Substitutions in a nanobody against very short patch repair endonuclease

A single tryptophan lay on a strand of the target site, which also took in charged helices and a loop containing histidines and glycines. The target was very short patch repair endonuclease, a DNA repair enzyme from Pseudomonadota, and the binder was a nanobody. All structures and binding outcomes here were computed, and none came from an assay.

Target sequence: MADIVDRATRSRMMAGIRGKDTKPEKLVRKLLHAKGYRFRFRHRSLSFRPDLVLAKHNLVVFVHGCFWHRHGGCRYATTPASRREQWLEKFARNVERDSRQIAEARRLGWRVLVIWECGVRHHADRLEELVELIEGGQTSMEWPSKPPRGALPPERCDRQHPLRLARCRR

Starting nanobody: QLQLVESGGGLVQAGGSLRLSCTASGSTYHMGWFRQGPGKEREFVAYIFWGFGDIYYADSVKGRFTISRDNAKNTLYLQMNSLKSEDTAVYYCAARDAFYMLEFVWGKGTRVTVSS

Backbone model:
Amino acid sequence: MADIVDRATRSRMMAGIRGKDTKPEKLVRKLLHAKGYRFRFRHRSLSFRPDLVLAKHNLVVFVHGCFWHRHGGCRYATTPASRREQWLEKFARNVERDSRQIAEARRLGWRVLVIWECGVRHHADRLEELVELIEGGQTSMEWPSKPPRGALPPERCDRQHPLRLARCRR
Amino acid sequence: QLQLVESGGGLVQAGGSLRLSCTASGSTYHMGWFRQGPGKEREFVAYIFWGFGDIYYADSVKGRFTISRDNAKNTLYLQMNSLKSEDTAVYYCAARDAFYMLEFVWGKGTRVTVSS
Repeated sequence: MADIVDRATRSRMMAGIRGKDTKPEKLVRKLLHAKGYRFRFRHRSLSFRPDLVLAKHNLVVFVHGCFWHRHGGCRYATTPASRREQWLEKFARNVERDSRQIAEARRLGWRVLVIWECGVRHHADRLEELVELIEGGQTSMEWPSKPPRGALPPERCDRQHPLRLARCRR
Repeated sequence: QLQLVESGGGLVQAGGSLRLSCTASGSTYHMGWFRQGPGKEREFVAYIFWGFGDIYYADSVKGRFTISRDNAKNTLYLQMNSLKSEDTAVYYCAARDAFYMLEFVWGKGTRVTVSS
């Protein structure tokens, strides 16, 4: 299929892979398929449906949006100002669910790889690193190994100084 | 390798107060308290998200419980006031490791029993 398309069409397909509206799990699936990997979206040993199962590699893959899954230290894991309590409830539930699902997969002997959206969208030049992780011997992995920094908040401001304010924000 | 140790549980009469502590052996991002009552699934109580200091409470404890964190002592607290019999549970400290481990690390738990 892709080998019979012209250059302009292929360029638009690659641009769509990096597009803002494309779900990161679809981008990961396209990459892995192009690399010749075979995968499924479930396995009978699991009580949940991961994003990918690579049975040949004994590997379960989660593709996490940084906003929803609270990528630690990541500039994209922001909290909306409006309806903040409702958002925090959703985030707390997501974090608990993620921890439980990862723990189940590991307890059953699966290798686990978590792929963060920030890497898929902003470090496409490094996507070959996923092949190294899949083919390696590690059992618990996340990619990218460090989140994109830039919006990390400073240490919390001292609550003992409301009238003389030295603020630590964002 | 991260370890969490809870303390402060015990027997208390309804309307009373207790303060739970959880000391972490290393760096953490998000930290929180969960509980498991008799015959029930583990449920969320209160959570501190890393970075912005956002705090979330379950509706069942809002206004009665206060979560706080002492970074110098690497310790998480849960102040429990106006305790009810339905607060009887094993309380667990949970944390996400600062080294990008996505699984919660759990303490062994501390038992709180609220008598009527």

Numbering ran sequentially along each chain and followed no antibody scheme. Each mutant was made from the running best nanobody and compared with it.

1. The first mutant changed aspartate 54 to glutamine. The aspartate had formed a salt bridge with target Arg84, hydrogen-bonded to Thr79 and rested against Leu88. The mutant ranked far worse and could not be placed reliably on the target. Losing the negative charge beside Arg84 was a likely cause.

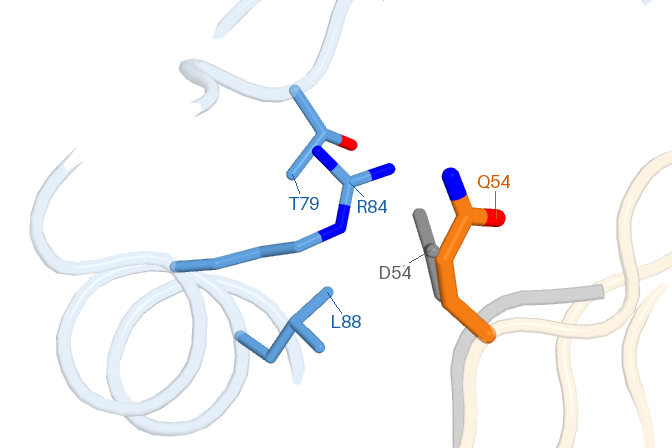
Aspartate 54 (gray) to glutamine (orange), overlaid on the earlier pose, with target Thr79, Arg84 and Leu88 in blue. Each close-up shows one of several predicted models, with close polar atoms joined by dashes; a bond that most other predictions lack is treated as absent in the text.

2. Aspartate 54 to leucine was paired with tyrosine 56 to lysine, replacing both the partner of target Arg84 and a ring that lay against target Leu88, Glu89 and Ala92. A large predicted loss followed. No dependable pose emerged, and either the missing salt bridge or the missing ring could have been responsible.

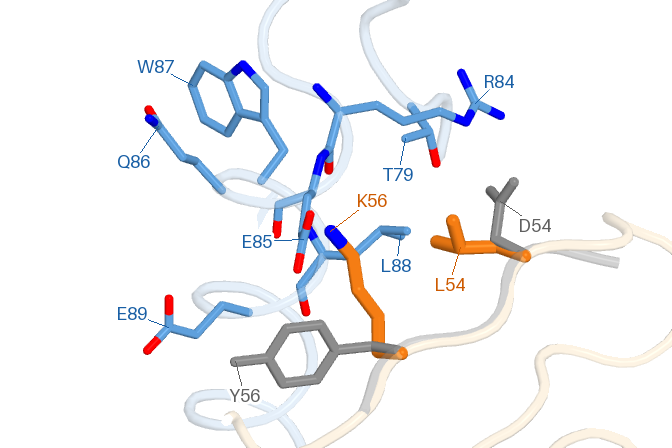
Aspartate 54 to leucine and tyrosine 56 to lysine, overlaid on the earlier pose, with target Thr79, Arg84, Leu88 and Glu89.

3. This mutant combined glycine 51 to aspartate with glutamate 103 to aspartate. The glycine had no stable contact, whereas the glutamate touched target Ala103 and formed a salt bridge with Arg106. The pair came out far behind in the prediction, with an uncertain pose. A shorter acid may have reached Arg106 poorly, or position 51 may have needed glycine's flexibility.

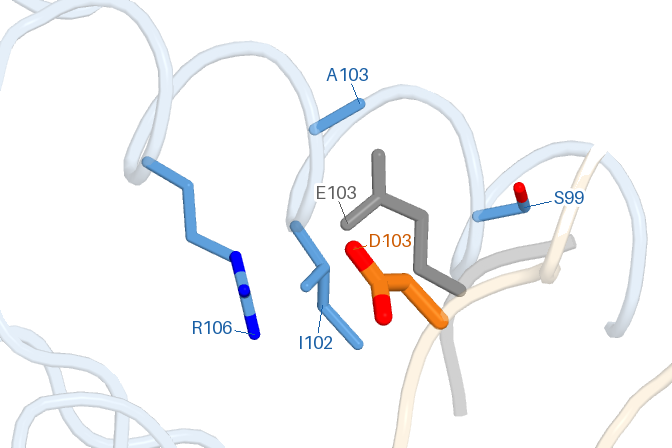
Glutamate 103 to aspartate, with target Ser99, Ile102, Ala103 and Arg106.

4. Aspartate 54 to glutamate lengthened the acid that met target Thr79, Arg84 and Leu88. The mutant was a poorer predicted binder, and its placement was unresolved. The loss was smaller than with glutamine, suggesting that charge helped but that aspartate's shorter reach also mattered.

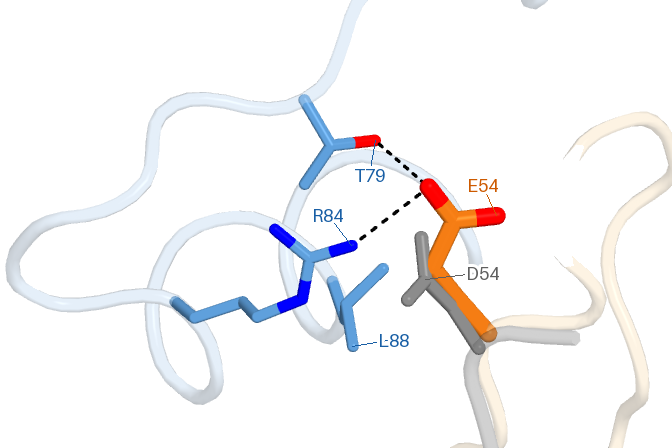
Aspartate 54 to glutamate, with target Thr79, Arg84 and Leu88.

5. Phenylalanine 52 to leucine accompanied aspartate 54 to arginine. The phenylalanine had only grazed target Ala77, while the aspartate paired with target Arg84. This mutant ranked far lower and gave no trustworthy pose. Repulsion between the two arginines was plausible, although the effect of position 52 was not separated.

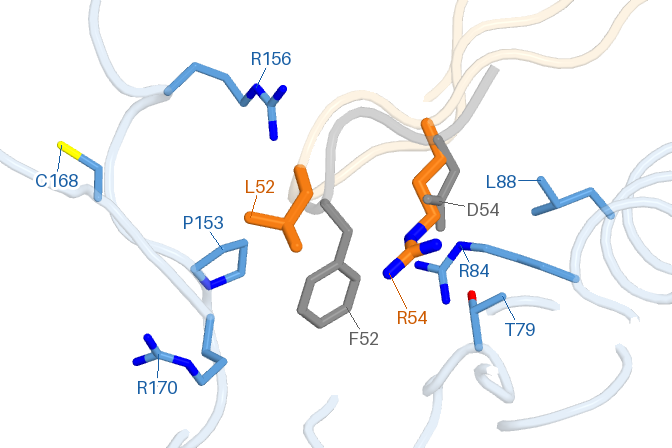
Phenylalanine 52 to leucine and aspartate 54 to arginine, overlaid on the earlier pose, with target Thr79, Arg84, Leu88 and Arg156.

6. Leucine 102 to lysine altered a side chain nestled against target Ile102 and Val114. The predicted loss was large, and the lysine's contacts could not be established. This hydrophobic patch between helix and strand probably offered little to offset the cost of burying a charge.

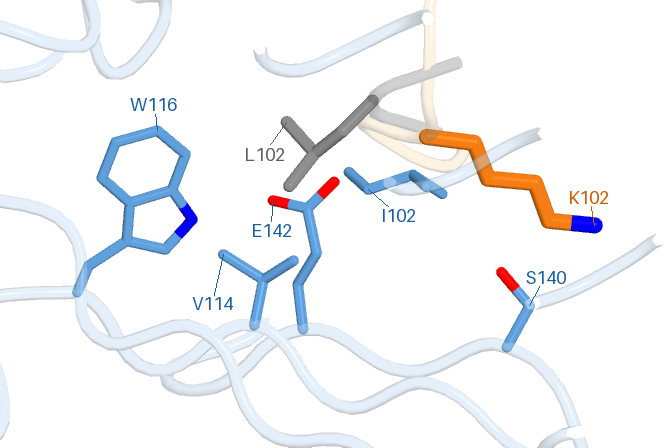
Leucine 102 to lysine, with target Ile102, Val114, Trp116, Ser140 and Glu142.

7. Phenylalanine 104 to asparagine replaced a residue that lay along target Val95, Glu96 and Ser99 and made a backbone hydrogen bond to Ser99. The mutant ranked worse, leaving the starting design as the running best. Its pose was uncertain, but a small polar amide would presumably have covered this helix face poorly.

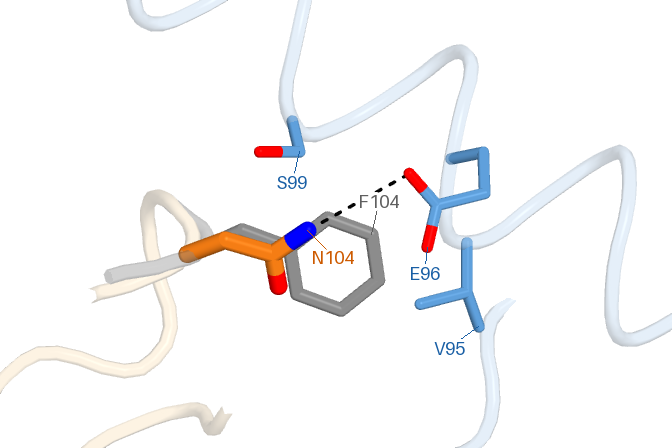
Phenylalanine 104 to asparagine, with target Val95, Glu96 and Ser99.

8. Methionine 101 to asparagine changed a residue that only brushed target Glu142. It came out ahead in the prediction and became the running best. In a shifted pose, the asparagine lightly touched target His71, Gly72, Trp116 and Glu142. Binder Tyr29 gained packing against target Gly73, as did binder Glu103 against target Arg106, while binder Phe104 lost contact with target Glu96. A compact amide may have suited these partly polar surroundings.

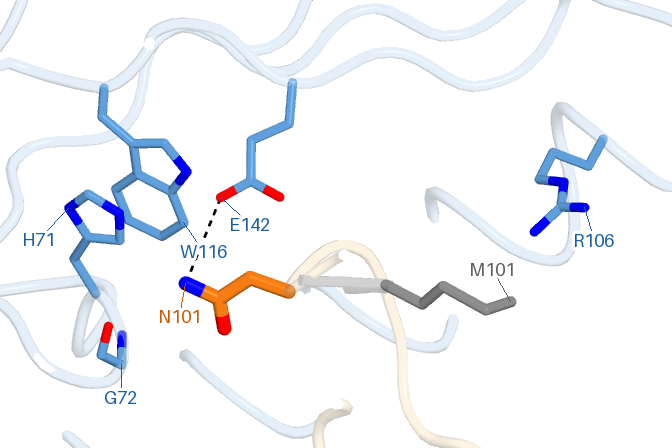
Methionine 101 to asparagine, with target His71, Gly72, Trp116 and Glu142.

9. Histidine 30 to tyrosine replaced a ring that leaned on target Arg70 and hydrogen-bonded to its backbone. The ranking was about the same, and the substitution was not kept. The tyrosine found no lasting contact, and the pose moved: binder Tyr47, for example, traded target Val95 for Ala92, and binder Phe104 regained target Glu96. Gains and losses may have cancelled.

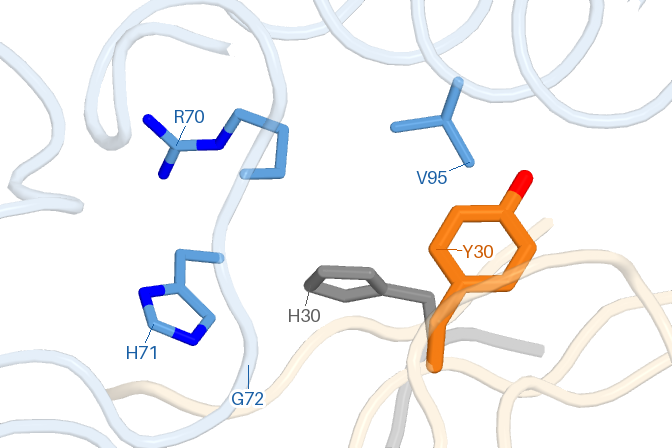
Histidine 30 to tyrosine, with target Arg70, His71, Gly72 and Val95.

10. Asparagine 101 to isoleucine was combined with phenylalanine 104 to asparagine. Position 101 had skimmed target His71, Gly72, Trp116 and Glu142, and position 104 had covered target Val95 and Ser99. The result was a far poorer predicted binder with no reliable placement. Asparagine at 104 had already been unfavorable alone, and the isoleucine may have added to the cost.

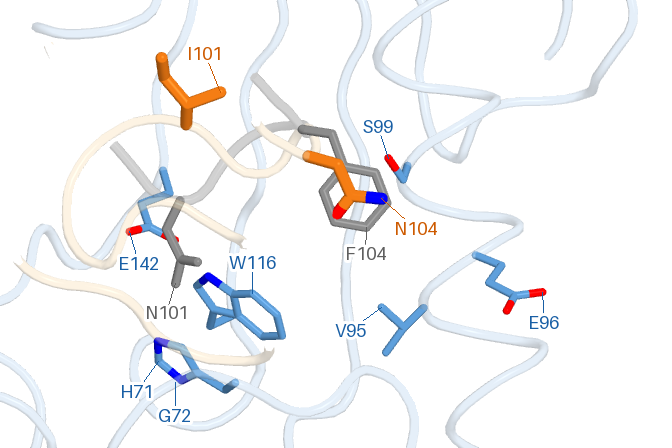
Asparagine 101 to isoleucine and phenylalanine 104 to asparagine, with target His71, Val95, Ser99 and Trp116.

11. Phenylalanine 52 to glutamate came with asparagine 101 to threonine. In the running best, the phenylalanine lay against target Arg156, and the asparagine made light contacts around target Trp116. The mutant ranked about level and was not carried forward. After a shift in pose, the glutamate just reached target Arg84, the threonine had no steady partner, and binder Glu103 lost its packing against target Arg106. Neither old side chain appeared essential in this background.

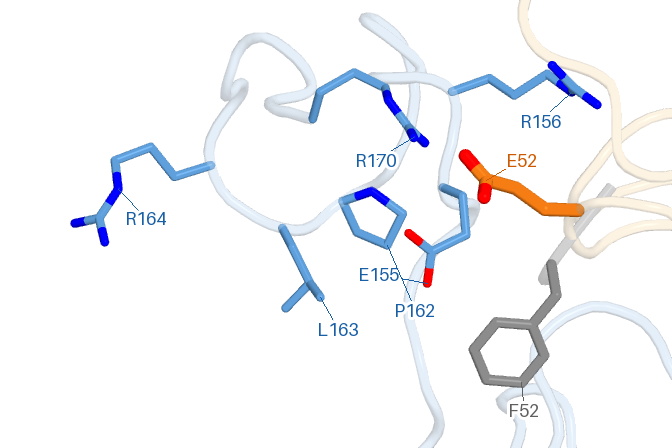
Phenylalanine 52 to glutamate, with target Glu155, Arg156, Arg164 and Arg170.

12. Aspartate 97 to proline changed a residue with no persistent target contact, near the start of the nanobody's third binding loop. It brought a predicted gain and joined Asn101 in the running best. The proline also stayed clear of the target, but the pose adjusted and binder Tyr100 met target Ser140. The effect was probably indirect, perhaps through a stiffer loop.

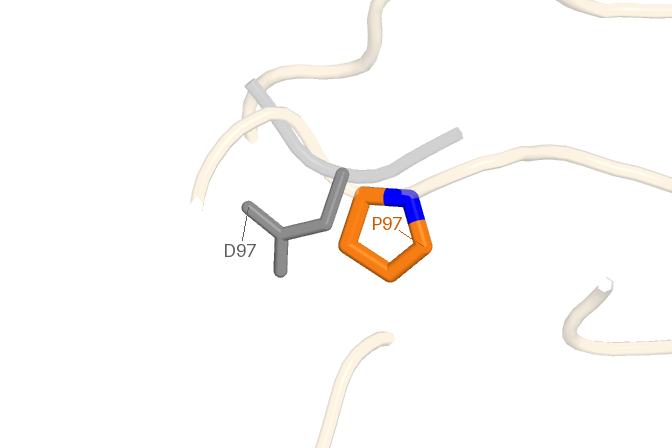
Aspartate 97 to proline, with no target residue near enough to be drawn.

13. Phenylalanine 52 to glycine and phenylalanine 99 to glycine removed two rings, the first now grazing target Arg84 and the second lacking a stable contact. The mutant ranked far higher, and both substitutions were carried forward. Gly52 had no steady partner, and Gly99 only brushed target Glu142. However, binder Asn101 settled against target His71 and Trp116, and binder Phe44 against target Ala92, while binder Trp50 left target Leu152. Shedding bulk may have allowed a closer fit, though neither substitution could be credited alone.

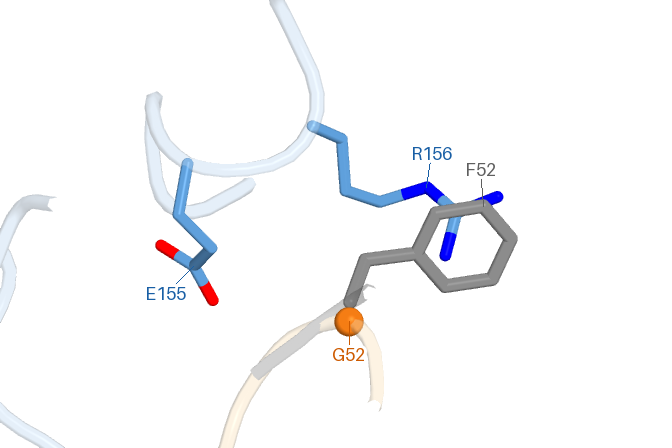
Phenylalanine 52 to glycine, with target Glu155 and Arg156.

14. Tryptophan 50 to phenylalanine was paired with phenylalanine 104 to leucine. The tryptophan had rested on target Gly73, and Phe104 on target Val95, Glu96 and Ser99. The prediction was essentially unchanged, and the running best stood. The smaller ring still met Gly73, while the leucine kept Val95, Ser99 and the backbone hydrogen bond. Position 104 therefore seemed not to require an aromatic ring.

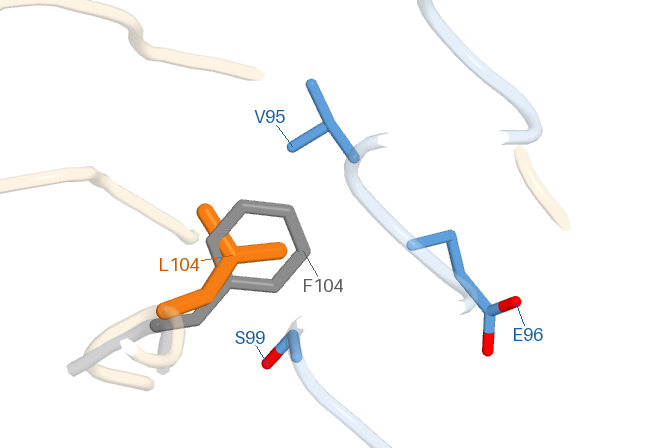
Phenylalanine 104 to leucine, with target Val95, Glu96 and Ser99.

15. Glycine 52 to aspartate accompanied asparagine 101 to lysine. The glycine had no regular contact, but the asparagine fitted against target His71, Gly72 and Trp116, hydrogen-bonding to the Gly72 backbone and, through its own backbone, to Glu142. The mutant came out far behind in the prediction and lacked a credible pose. Lysine may have been too long for this niche, although the aspartate could also have contributed.

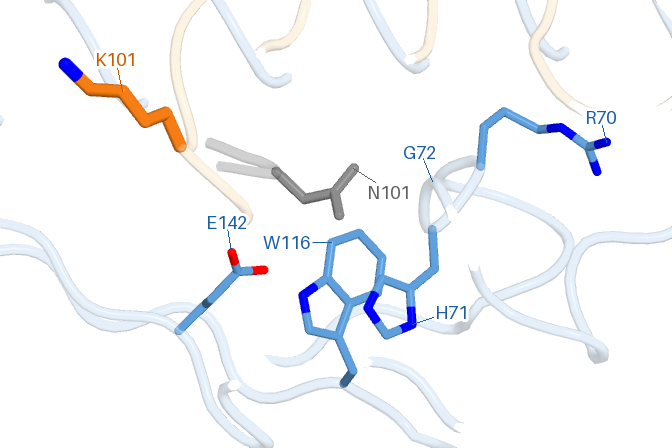
Asparagine 101 to lysine, overlaid on the earlier pose, with target His71, Gly72, Trp116 and Glu142.

16. Arginine 96 to serine was made with asparagine 101 to serine. The arginine had hydrogen-bonded to the backbone of target His69 and Arg70, and the asparagine had spanned that loop and target Trp116. A large predicted loss resulted. Ser96 held no stable contact, and Ser101 hydrogen-bonded only to target Glu142. The pose shifted, parting binder Phe44 from target Ala92 and binder Glu103 from target Ser99. A looser hold on the target loop, through either substitution, was the likely reason.

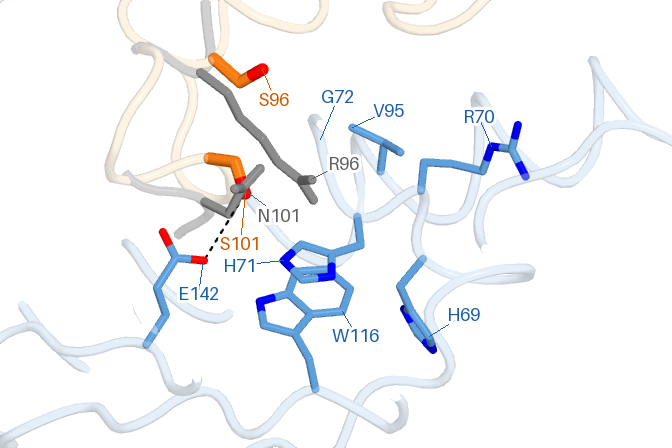
Arginine 96 to serine and asparagine 101 to serine, with target His69, Arg70, Gly72, Trp116 and Glu142.

17. Glycine 51 to glutamate was combined with phenylalanine 104 to valine. The glycine had scarcely reached target Glu155, while the ring covered target Val95, Glu96 and Ser99. The mutant ranked far worse. The glutamate found no steady partner, and the valine touched only Ser99. Binder Leu102 and Glu103 lost packing against target Ile102 and Ser99, respectively. Valine was possibly too short, but an acid at position 51 had also featured in an earlier large loss.

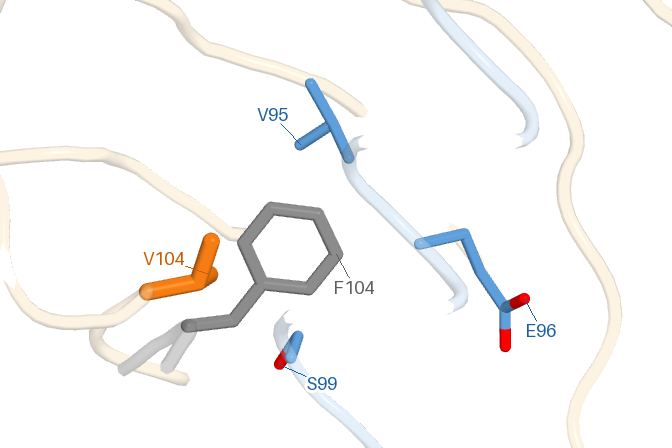
Phenylalanine 104 to valine, with target Val95, Glu96 and Ser99.

The best design overall was mutant 13, which carried methionine 101 to asparagine, aspartate 97 to proline, phenylalanine 52 to glycine and phenylalanine 99 to glycine. It ranked far better than the start, and its interface was predicted with confidence.

Final nanobody: QLQLVESGGGLVQAGGSLRLSCTASGSTYHMGWFRQGPGKEREFVAYIFWGGGDIYYADSVKGRFTISRDNAKNTLYLQMNSLKSEDTAVYYCAARPAGYNLEFVWGKGTRVTVSS

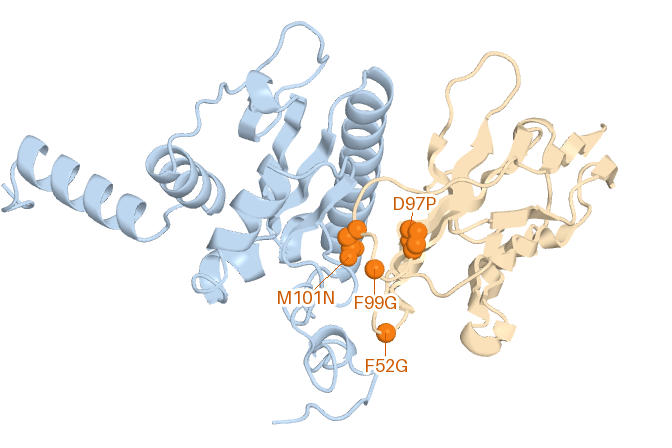
The final complex, with the target in pale blue, the binder in pale orange and side chains differing from the start as orange spheres.

Against this target, the predictions favored a short acid, binder Asp54, beside target Arg84 and Thr79. They also favored hydrophobic side chains: leucine at binder position 102 against target Ile102 and Val114, and phenylalanine or leucine at 104 against target Val95 and Ser99. Asparagine suited binder position 101, between the target loop and Trp116, although threonine was tolerated in an earlier background. Paired substitutions gave less direct support for binder Glu103 opposite target Arg106 and for binder Arg96 on the target loop's backbone. Away from the main contacts, the predictions preferred proline at binder position 97 and glycines at 52 and 99 taken together.

The predictions disfavored lengthening or neutralizing binder Asp54, and placing lysine at 102 or asparagine at 104. Acids at 51, lysine at 56, valine at 104, and isoleucine, lysine or serine at 101 also looked best avoided, though each appeared only alongside another substitution.